Target, a putative DNA repair protein from Escherichia coli: MNRTEVHPREVIKRALYHNAAAVVLAHNHPSGEVTPSKADRLITERLVQALGLVDIRVPDHLIVGGSQVFSFAEHGLL

Starting nanobody, numbered sequentially along its chain: DVQLVESGGGLVQPGGSLRLSCAASGFTGSIDLQGWFRQAPGKEREFIGAIIVDDGSIYYAVSEKGRFTISRDNSKNTLYLQMNSLRPEDTAVYYCAAITIEEDPGGRQSLDIYWGQGTLVTVSS

Structure prediction before any mutation:
């Protein structure tokens, strides 16, 4: 099942391809509820660690649901 | 069990060359990224470069000056680092790392990071 969620493989490949210094993560919650799941927080943590190894920062992760947006950074999760 | 085993380190004179190997074994899925890192005494770990295994794209750290070349033998799951024109400041423990990404039946991806034990390279007169 393909959901609108963070795809670590694509993030890493695109960040390296573009020689990015930083990456902002984003994904949708189709339900409209923007509170991060436990899985969302775990993959964010892992991806921050992986990108950090190759000198790429993750300043934020945004969850979009309808007109609502949740920012990990604003909530102290990053 | 998953293992990354570095080899090829040793003592070499300035201006010399070494080829490091990192053999990956025990992985049940494919490796997504494999890379080289080093840590000199008293310094932070430094990224050297990495390969995206599925398409063979190679990326070097911005600070890399072209003396090191990364290659991979996909049939052996082995990553190589060719180091030329070695200098005393290249003295460090060299580490191999691998990133795996697995997808569950629901399409959610999980990411794991694996490290080797390191191989010591000493460049000294």
């Amino acid at each position: 099942m393909n959901r609108t969620e963070v795809h670590p493989r694509e993030v890493i490949k695109r960040a390296l391809y573009h020689n990015a210094a930083a990456v902002v993560l984003a994904h949708n919650h189709p339900s409209g509820e923007v509170t991060p799941s436990k899985a969302d927080r775990l993959i964010t943590e892992r991806l921050v660690q992986a990108l950090g190894l190759v000198d790429i920062r993750v300043p934020d992760h945004l969850i979009v649901g309808g007109s609502q947006v949740f920012s990990f950074a604003e909530h102290g999760l990053l | 069990d998953v293992q990354l085993v570095e080899s090829g380190g040793g003592l070499v004179q300035p201006g010399g060359s070494l080829r490091l190997s990192c053999a990956a074994s025990g992985f049940t899925g494919s490796i997504d990224l494999q890379g080289w890192f080093r840590q000199a005494p008293g310094k932070e770990r430094e990224f050297i470069g990495a390969i995206i295994v599925d398409d063979g794209s190679i990326y070097y750290a911005v600070s890399e000056k072209g003396r090191f070349t990364i290659s991979r033998d996909n049939s052996k799951n082995t990553l190589y680092l060719q180091m030329n024109s070695l200098r005393p400041e290249d003295t460090a423990v060299y580490y191999c790392a691998a990133i795996t990404i697995e997808e569950d039946p629901g399409g959610r991806q999980s990411l794991d990071i694996y490290w080797g034990q390191g191989t010591l390279v000493t460049v000294s007169s």

All structures and binding effects described here are computed predictions, not laboratory measurements.

## Candidate 1

Q: Does Y59->F + I101->Y weaken or strengthen association with the target?

A: It strengthens predicted association and becomes the current lead. In CDR2, F59 still lies against target L16 and Y17. In CDR3, Y101 keeps the contacts with target P8 and R9. Binder Q109 gains a hydrogen bond to the target's V6 backbone, while binder D55 loses its salt bridge to target K13. Neither mutation can be credited alone.

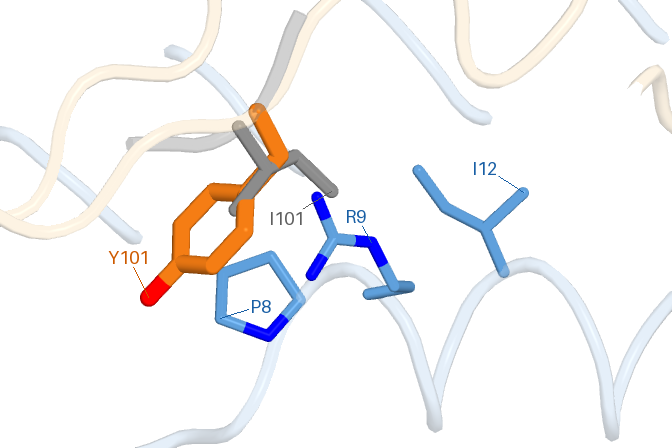
I101->Y beside target P8, R9 and I12, with the old side chain gray, the new one orange and target residues blue. These views use one predicted model apiece and draw its polar contacts as dashes; the text counts only contacts that most of the models share.

## Candidate 2

Q: Does D32->I + Q109->F + L111->A leave affinity intact?

A: No, predicted affinity drops sharply, and no reliable binding arrangement emerges. The mutations remove D32's salt bridge to target R9, replace the hydrogen-bonding Q109, and shorten the leucine resting on target R46 and L47. Any of these could matter.

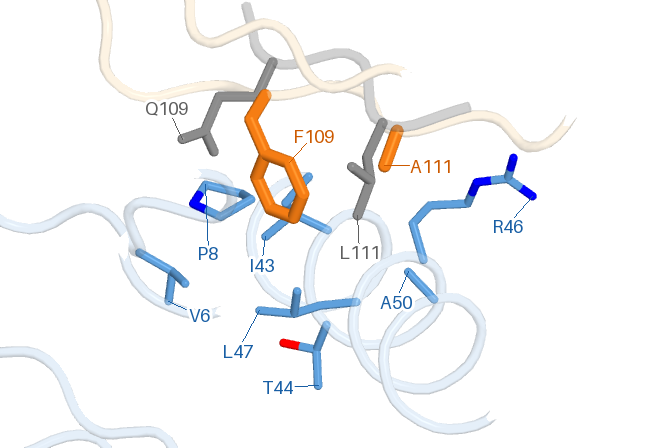
Q109->F + L111->A overlaid on the lead's pose, near target V6, I43, R46 and L47.

## Candidate 3

Q: Does D32->Y + Q109->W tighten the binder's hold?

A: No, modelled binding gets much weaker. Y32 trades the salt bridge with target R9 for packing and a hydrogen bond to its backbone, and W109 meets target P8, I43 and R46. Binder I52 loses target K13 and L16, suggesting that the large rings shift CDR2.

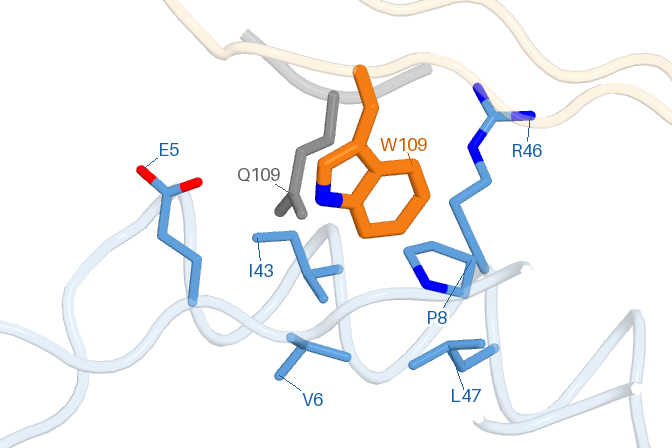
Q109->W near target P8, I43 and R46.

## Candidate 4

Q: Is D54->E + F59->R + L111->E a better, worse or equivalent binder?

A: A much worse one in the prediction, with no dependable pose. Charges replace two hydrophobic side chains, F59 against target L16 and Y17, and L111 against target R46 and L47. Burying those charges may be costly.

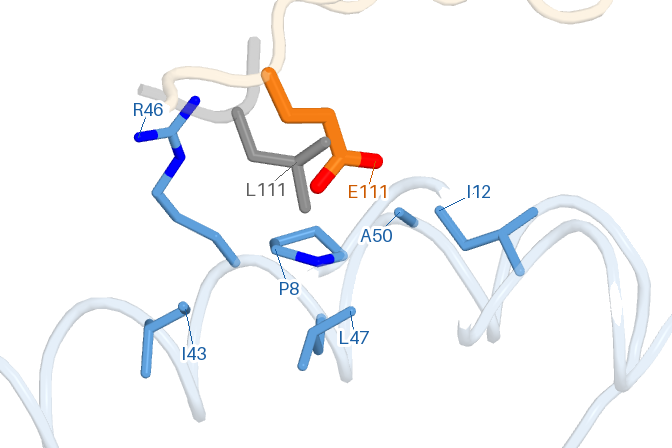
L111->E near target R46, L47 and A50.

## Candidate 5

Q: Does L33->V + D112->E weaken or strengthen association?

A: It greatly weakens computed association. L33 sits against target L16, whereas the shorter valine only grazes target I12. E112 preserves the salt bridge to target R46. Lost packing is a plausible cause, though the longer acid may contribute.

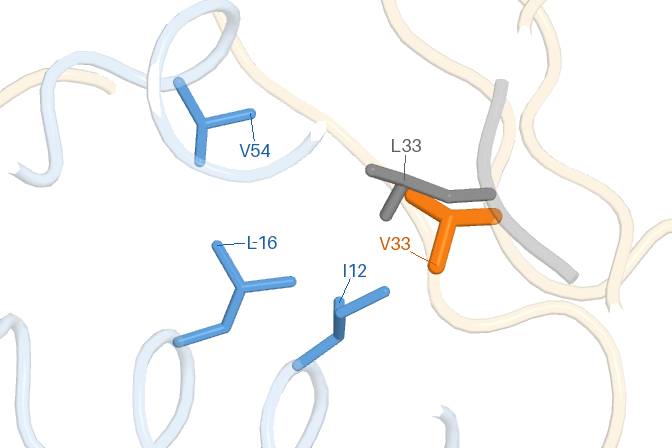
L33->V near target I12, L16 and V54.

## Candidate 6

Q: Is affinity preserved with I99->M + D112->M?

A: No, expected affinity falls steeply, and the binder's placement becomes uncertain. M112 cannot form aspartate's salt bridge to target R46, and flexible M99 may fit target A50 less well than isoleucine does.

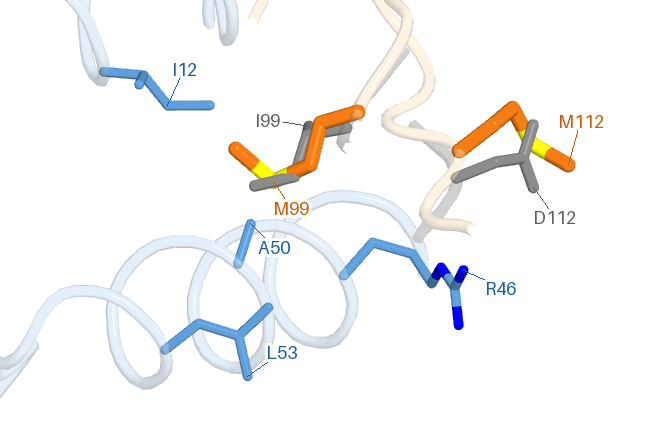
I99->M + D112->M overlaid on the lead's pose, near target R46, A50 and L53.

## Candidate 7

Q: Does F59->S + I113->L strengthen the hold on the target?

A: No, predicted binding is far weaker, without a trustworthy pose. Serine removes the ring covering target L16 and Y17, while leucine alters the branching against target Q49, A50 and L53. Either patch could suffer.

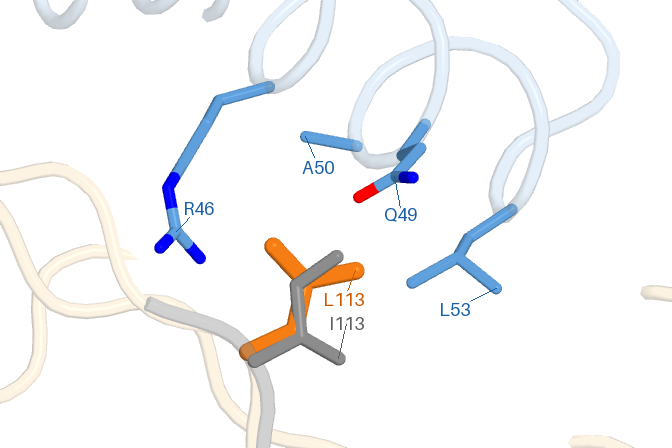
I113->L near target Q49, A50 and L53.

## Candidate 8

Q: How does D32->P + L111->D rate: better, worse or equivalent?

A: Far worse in modelled binding, with the complex unresolved. Proline gives up the salt bridge to target R9 and may distort CDR1. Aspartate brings charge where leucine contacts target R46 and L47.

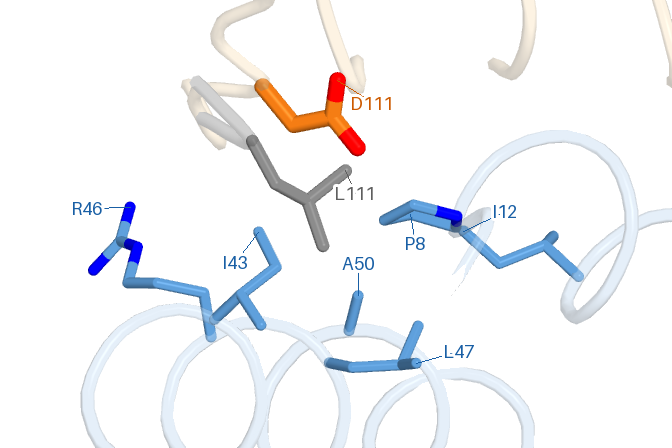
L111->D overlaid on the lead's pose, near target R46, L47 and A50.

## Candidate 9

Q: Is association weaker or stronger with F59->Y + I113->Y?

A: Much weaker, by prediction, and no clear pose forms. The starting design accommodates Y59, so suspicion falls on Y113, which may be too bulky for isoleucine's place against target Q49, A50 and L53.

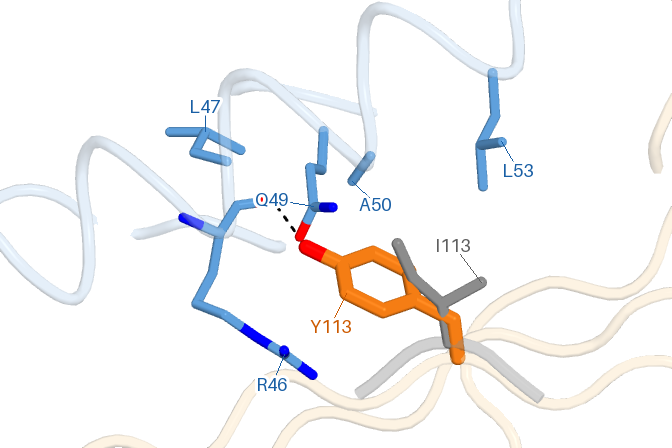
I113->Y near target Q49, A50 and L53.

## Candidate 10

Q: Does D55->S + F59->Y + R108->G leave affinity intact?

A: No, computed affinity drops. S55 loses aspartate's hydrogen bond to target Y17, while Y59 retains target L16 and Y17. Binder position 108 has no stable contact before or after. The missing bond or a looser CDR3 could be responsible.

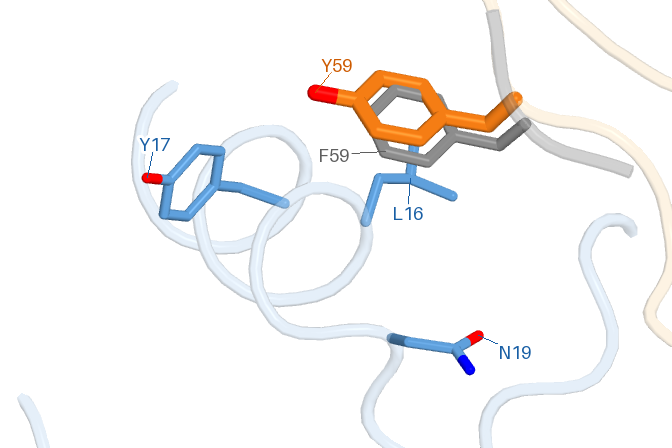
F59->Y near target L16, Y17 and N19.

## Candidate 11

Q: Does L33->Y + F59->Y + Y101->E improve the binder's grip?

A: No, predicted binding weakens greatly, leaving the pose in doubt. Y33 may crowd target L16, which leucine touches in the current lead, and E101 puts a charge where a ring lies against target P8 and R9.

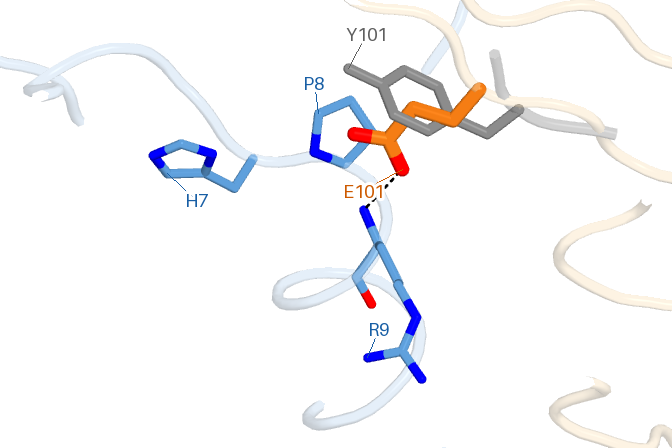
Y101->E near target H7, P8 and R9.

## Candidate 12

Q: Is F59->I + E103->R + L111->E better, worse or equivalent?

A: It is modelled as a far worse binder, with no settled placement. R103 could relieve the repulsion between binder E103 and target E5. Any benefit seems outweighed by losing the ring on target L16 and Y17, or by placing an acid beside target L47.

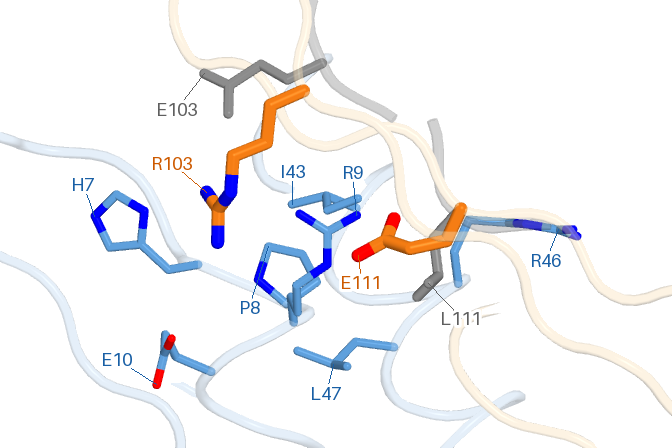
L111->E + E103->R overlaid on the lead's pose, near target H7, R9, R46 and L47.

## Candidate 13

Q: Does I52->K + Y101->F weaken or strengthen association?

A: It markedly weakens predicted association, and the pose is unreliable. I52 nestles against target K13, L16 and Y17, where lysine would face a like charge. That seems more disruptive than removing a hydroxyl near target P8 and R9, although neither mutation is tested alone.

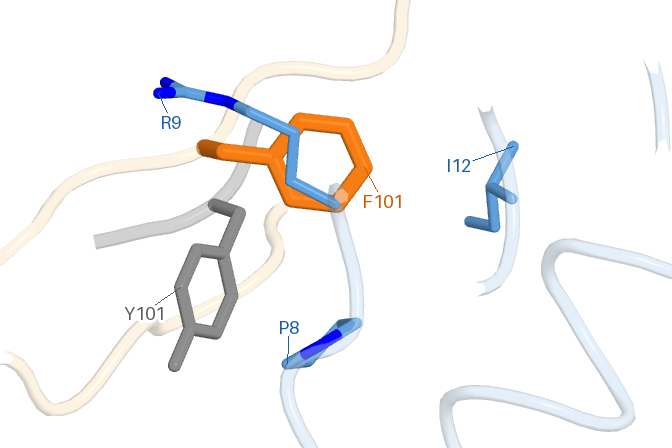
Y101->F near target P8, R9 and I12.

## Candidate 14

Q: Does affinity hold with F59->Y + L111->V?

A: No, computed affinity falls a long way. Y59 keeps its partners, but V111 packs against target P8 and I43 instead of R46 and L47, retaining the backbone hydrogen bond to R46. Binder I52 loses target L16, and binder Q109 loses target I43. The shorter side chain may reseat the binder.

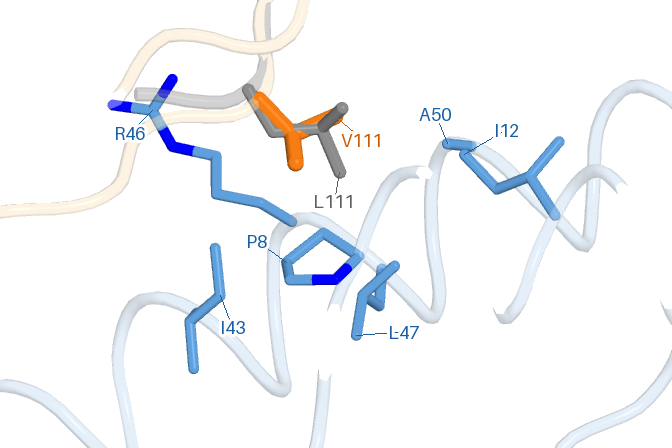
L111->V near target P8, I43, R46 and L47.

## Candidate 15

Q: Does D32->L + F59->Y strengthen the hold on the target?

A: Yes, predicted binding strengthens, and this becomes the current lead. L32 exchanges the salt bridge with target R9 for packing across R9, I12 and K13, probably exploiting their hydrocarbon portions. Y59 keeps the same neighbours. Binder D55 regains its salt bridge to target K13, while binder Y101 loses its backbone hydrogen bond to target R9.

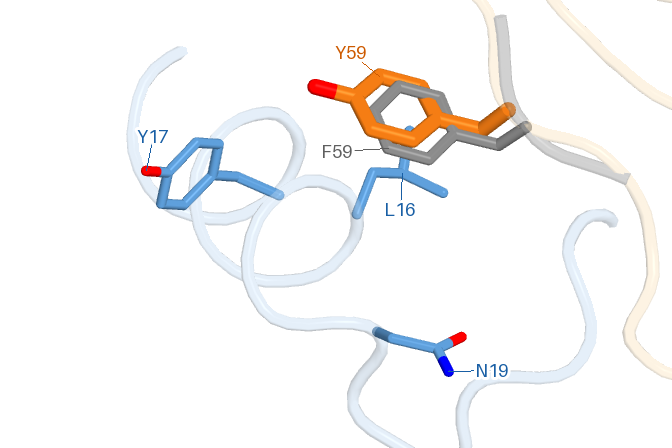
F59->Y beside target L16, Y17 and N19.

## Candidate 16

Q: Is T28->V + Y101->I + Q109->E a better, worse or equivalent binder?

A: A better one in the prediction, so all three mutations enter the current lead. E109 gives up glutamine's contacts with target E5 and V6, but forms a salt bridge to target R9 and a hydrogen bond to its backbone. I101 still touches target P8 and R9, and binder position 28 remains without a lasting contact. The new charge pair is a likely, though unisolated, contributor.

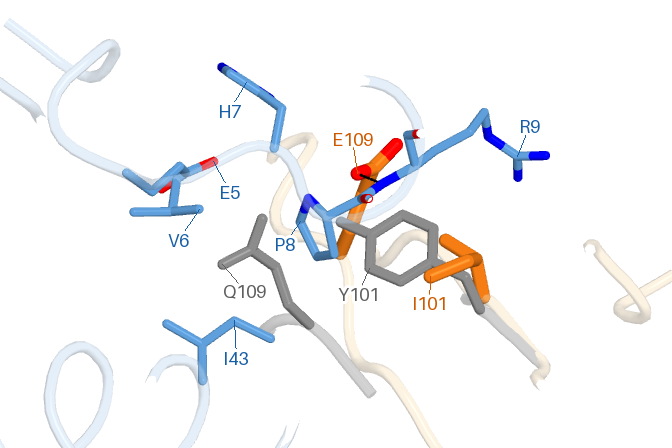
Q109->E + Y101->I near target E5, V6, P8 and R9.

## Candidate 17

Q: Does D54->N + L111->N leave affinity intact?

A: Yes, expected affinity is about the same, and the current lead stays. N54 replaces the salt bridge to target K13 with a hydrogen bond. N111 loses target L47 and A50 but touches P8 and hydrogen-bonds to the R46 backbone, which may compensate.

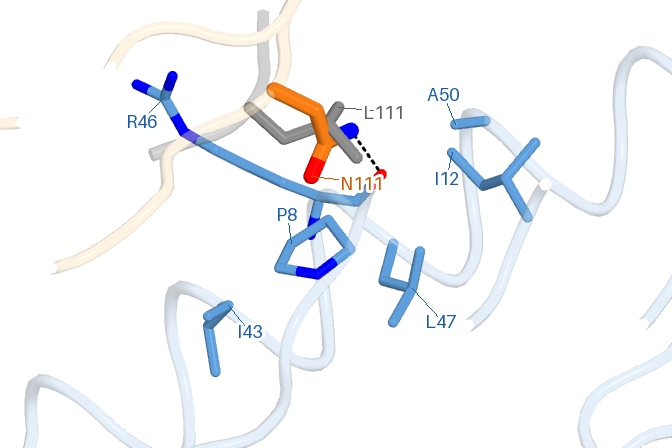
L111->N near target P8, R46, L47 and A50.

## Candidate 18

Q: Does E109->L + L111->I tighten the binder's hold?

A: No, modelled binding gets much weaker. L109 keeps target P8 but loses both polar links to target R9. I111 gains target P8 and I43 while leaving A50. The extra packing apparently cannot offset these losses.

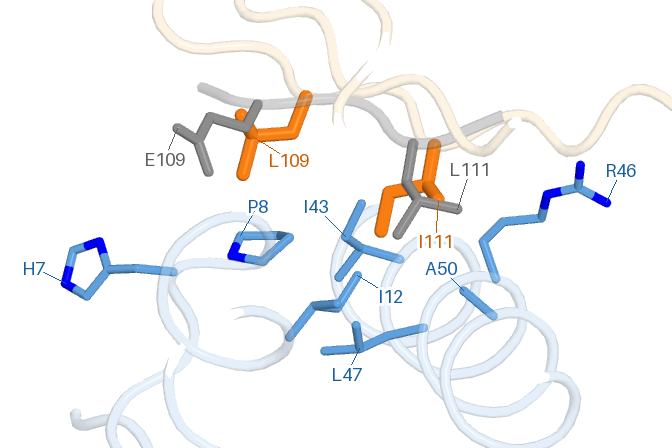
L111->I + E109->L near target P8, I43, R46 and L47.

## The resulting design

Candidate 16 is the best overall, with far better predicted binding than the start. Both mutations from candidate 1 have reverted, leaving T28->V + D32->L + Q109->E.

Final sequence: DVQLVESGGGLVQPGGSLRLSCAASGFVGSILLQGWFRQAPGKEREFIGAIIVDDGSIYYAVSEKGRFTISRDNSKNTLYLQMNSLRPEDTAVYYCAAITIEEDPGGRESLDIYWGQGTLVTVSS

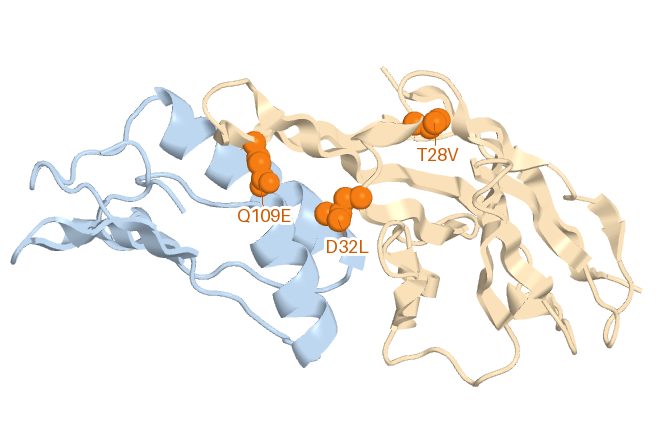
The final complex, with the target pale blue, the binder pale orange and side chains that differ from the start as orange spheres.

## What this target wants

The predictions favor hydrophobic packing on two helical stretches. Binder L32, I52, Y59 and I101 cover target P8, R9, I12, K13, L16 and Y17, with either F or Y accommodated at 59 and I or Y at 101. Binder I99, L111 and I113, with framework F37, F47 and W115, cover the target's R46 to D55 region.

They also favor acids facing the target's basic residues: binder E109 with R9, D54 and D55 with K13, and D112 with R46. Asparagines at binder 54 and 111 are tolerated together.

Because every candidate combines mutations, the cautions are inferences. In the binder, the predictions disfavor acidic, very small or beta-branched residues at 111, nonaromatic residues at 59, positive charge at 52, large rings at 32, 109 or 113, and replacement of L33 or D112.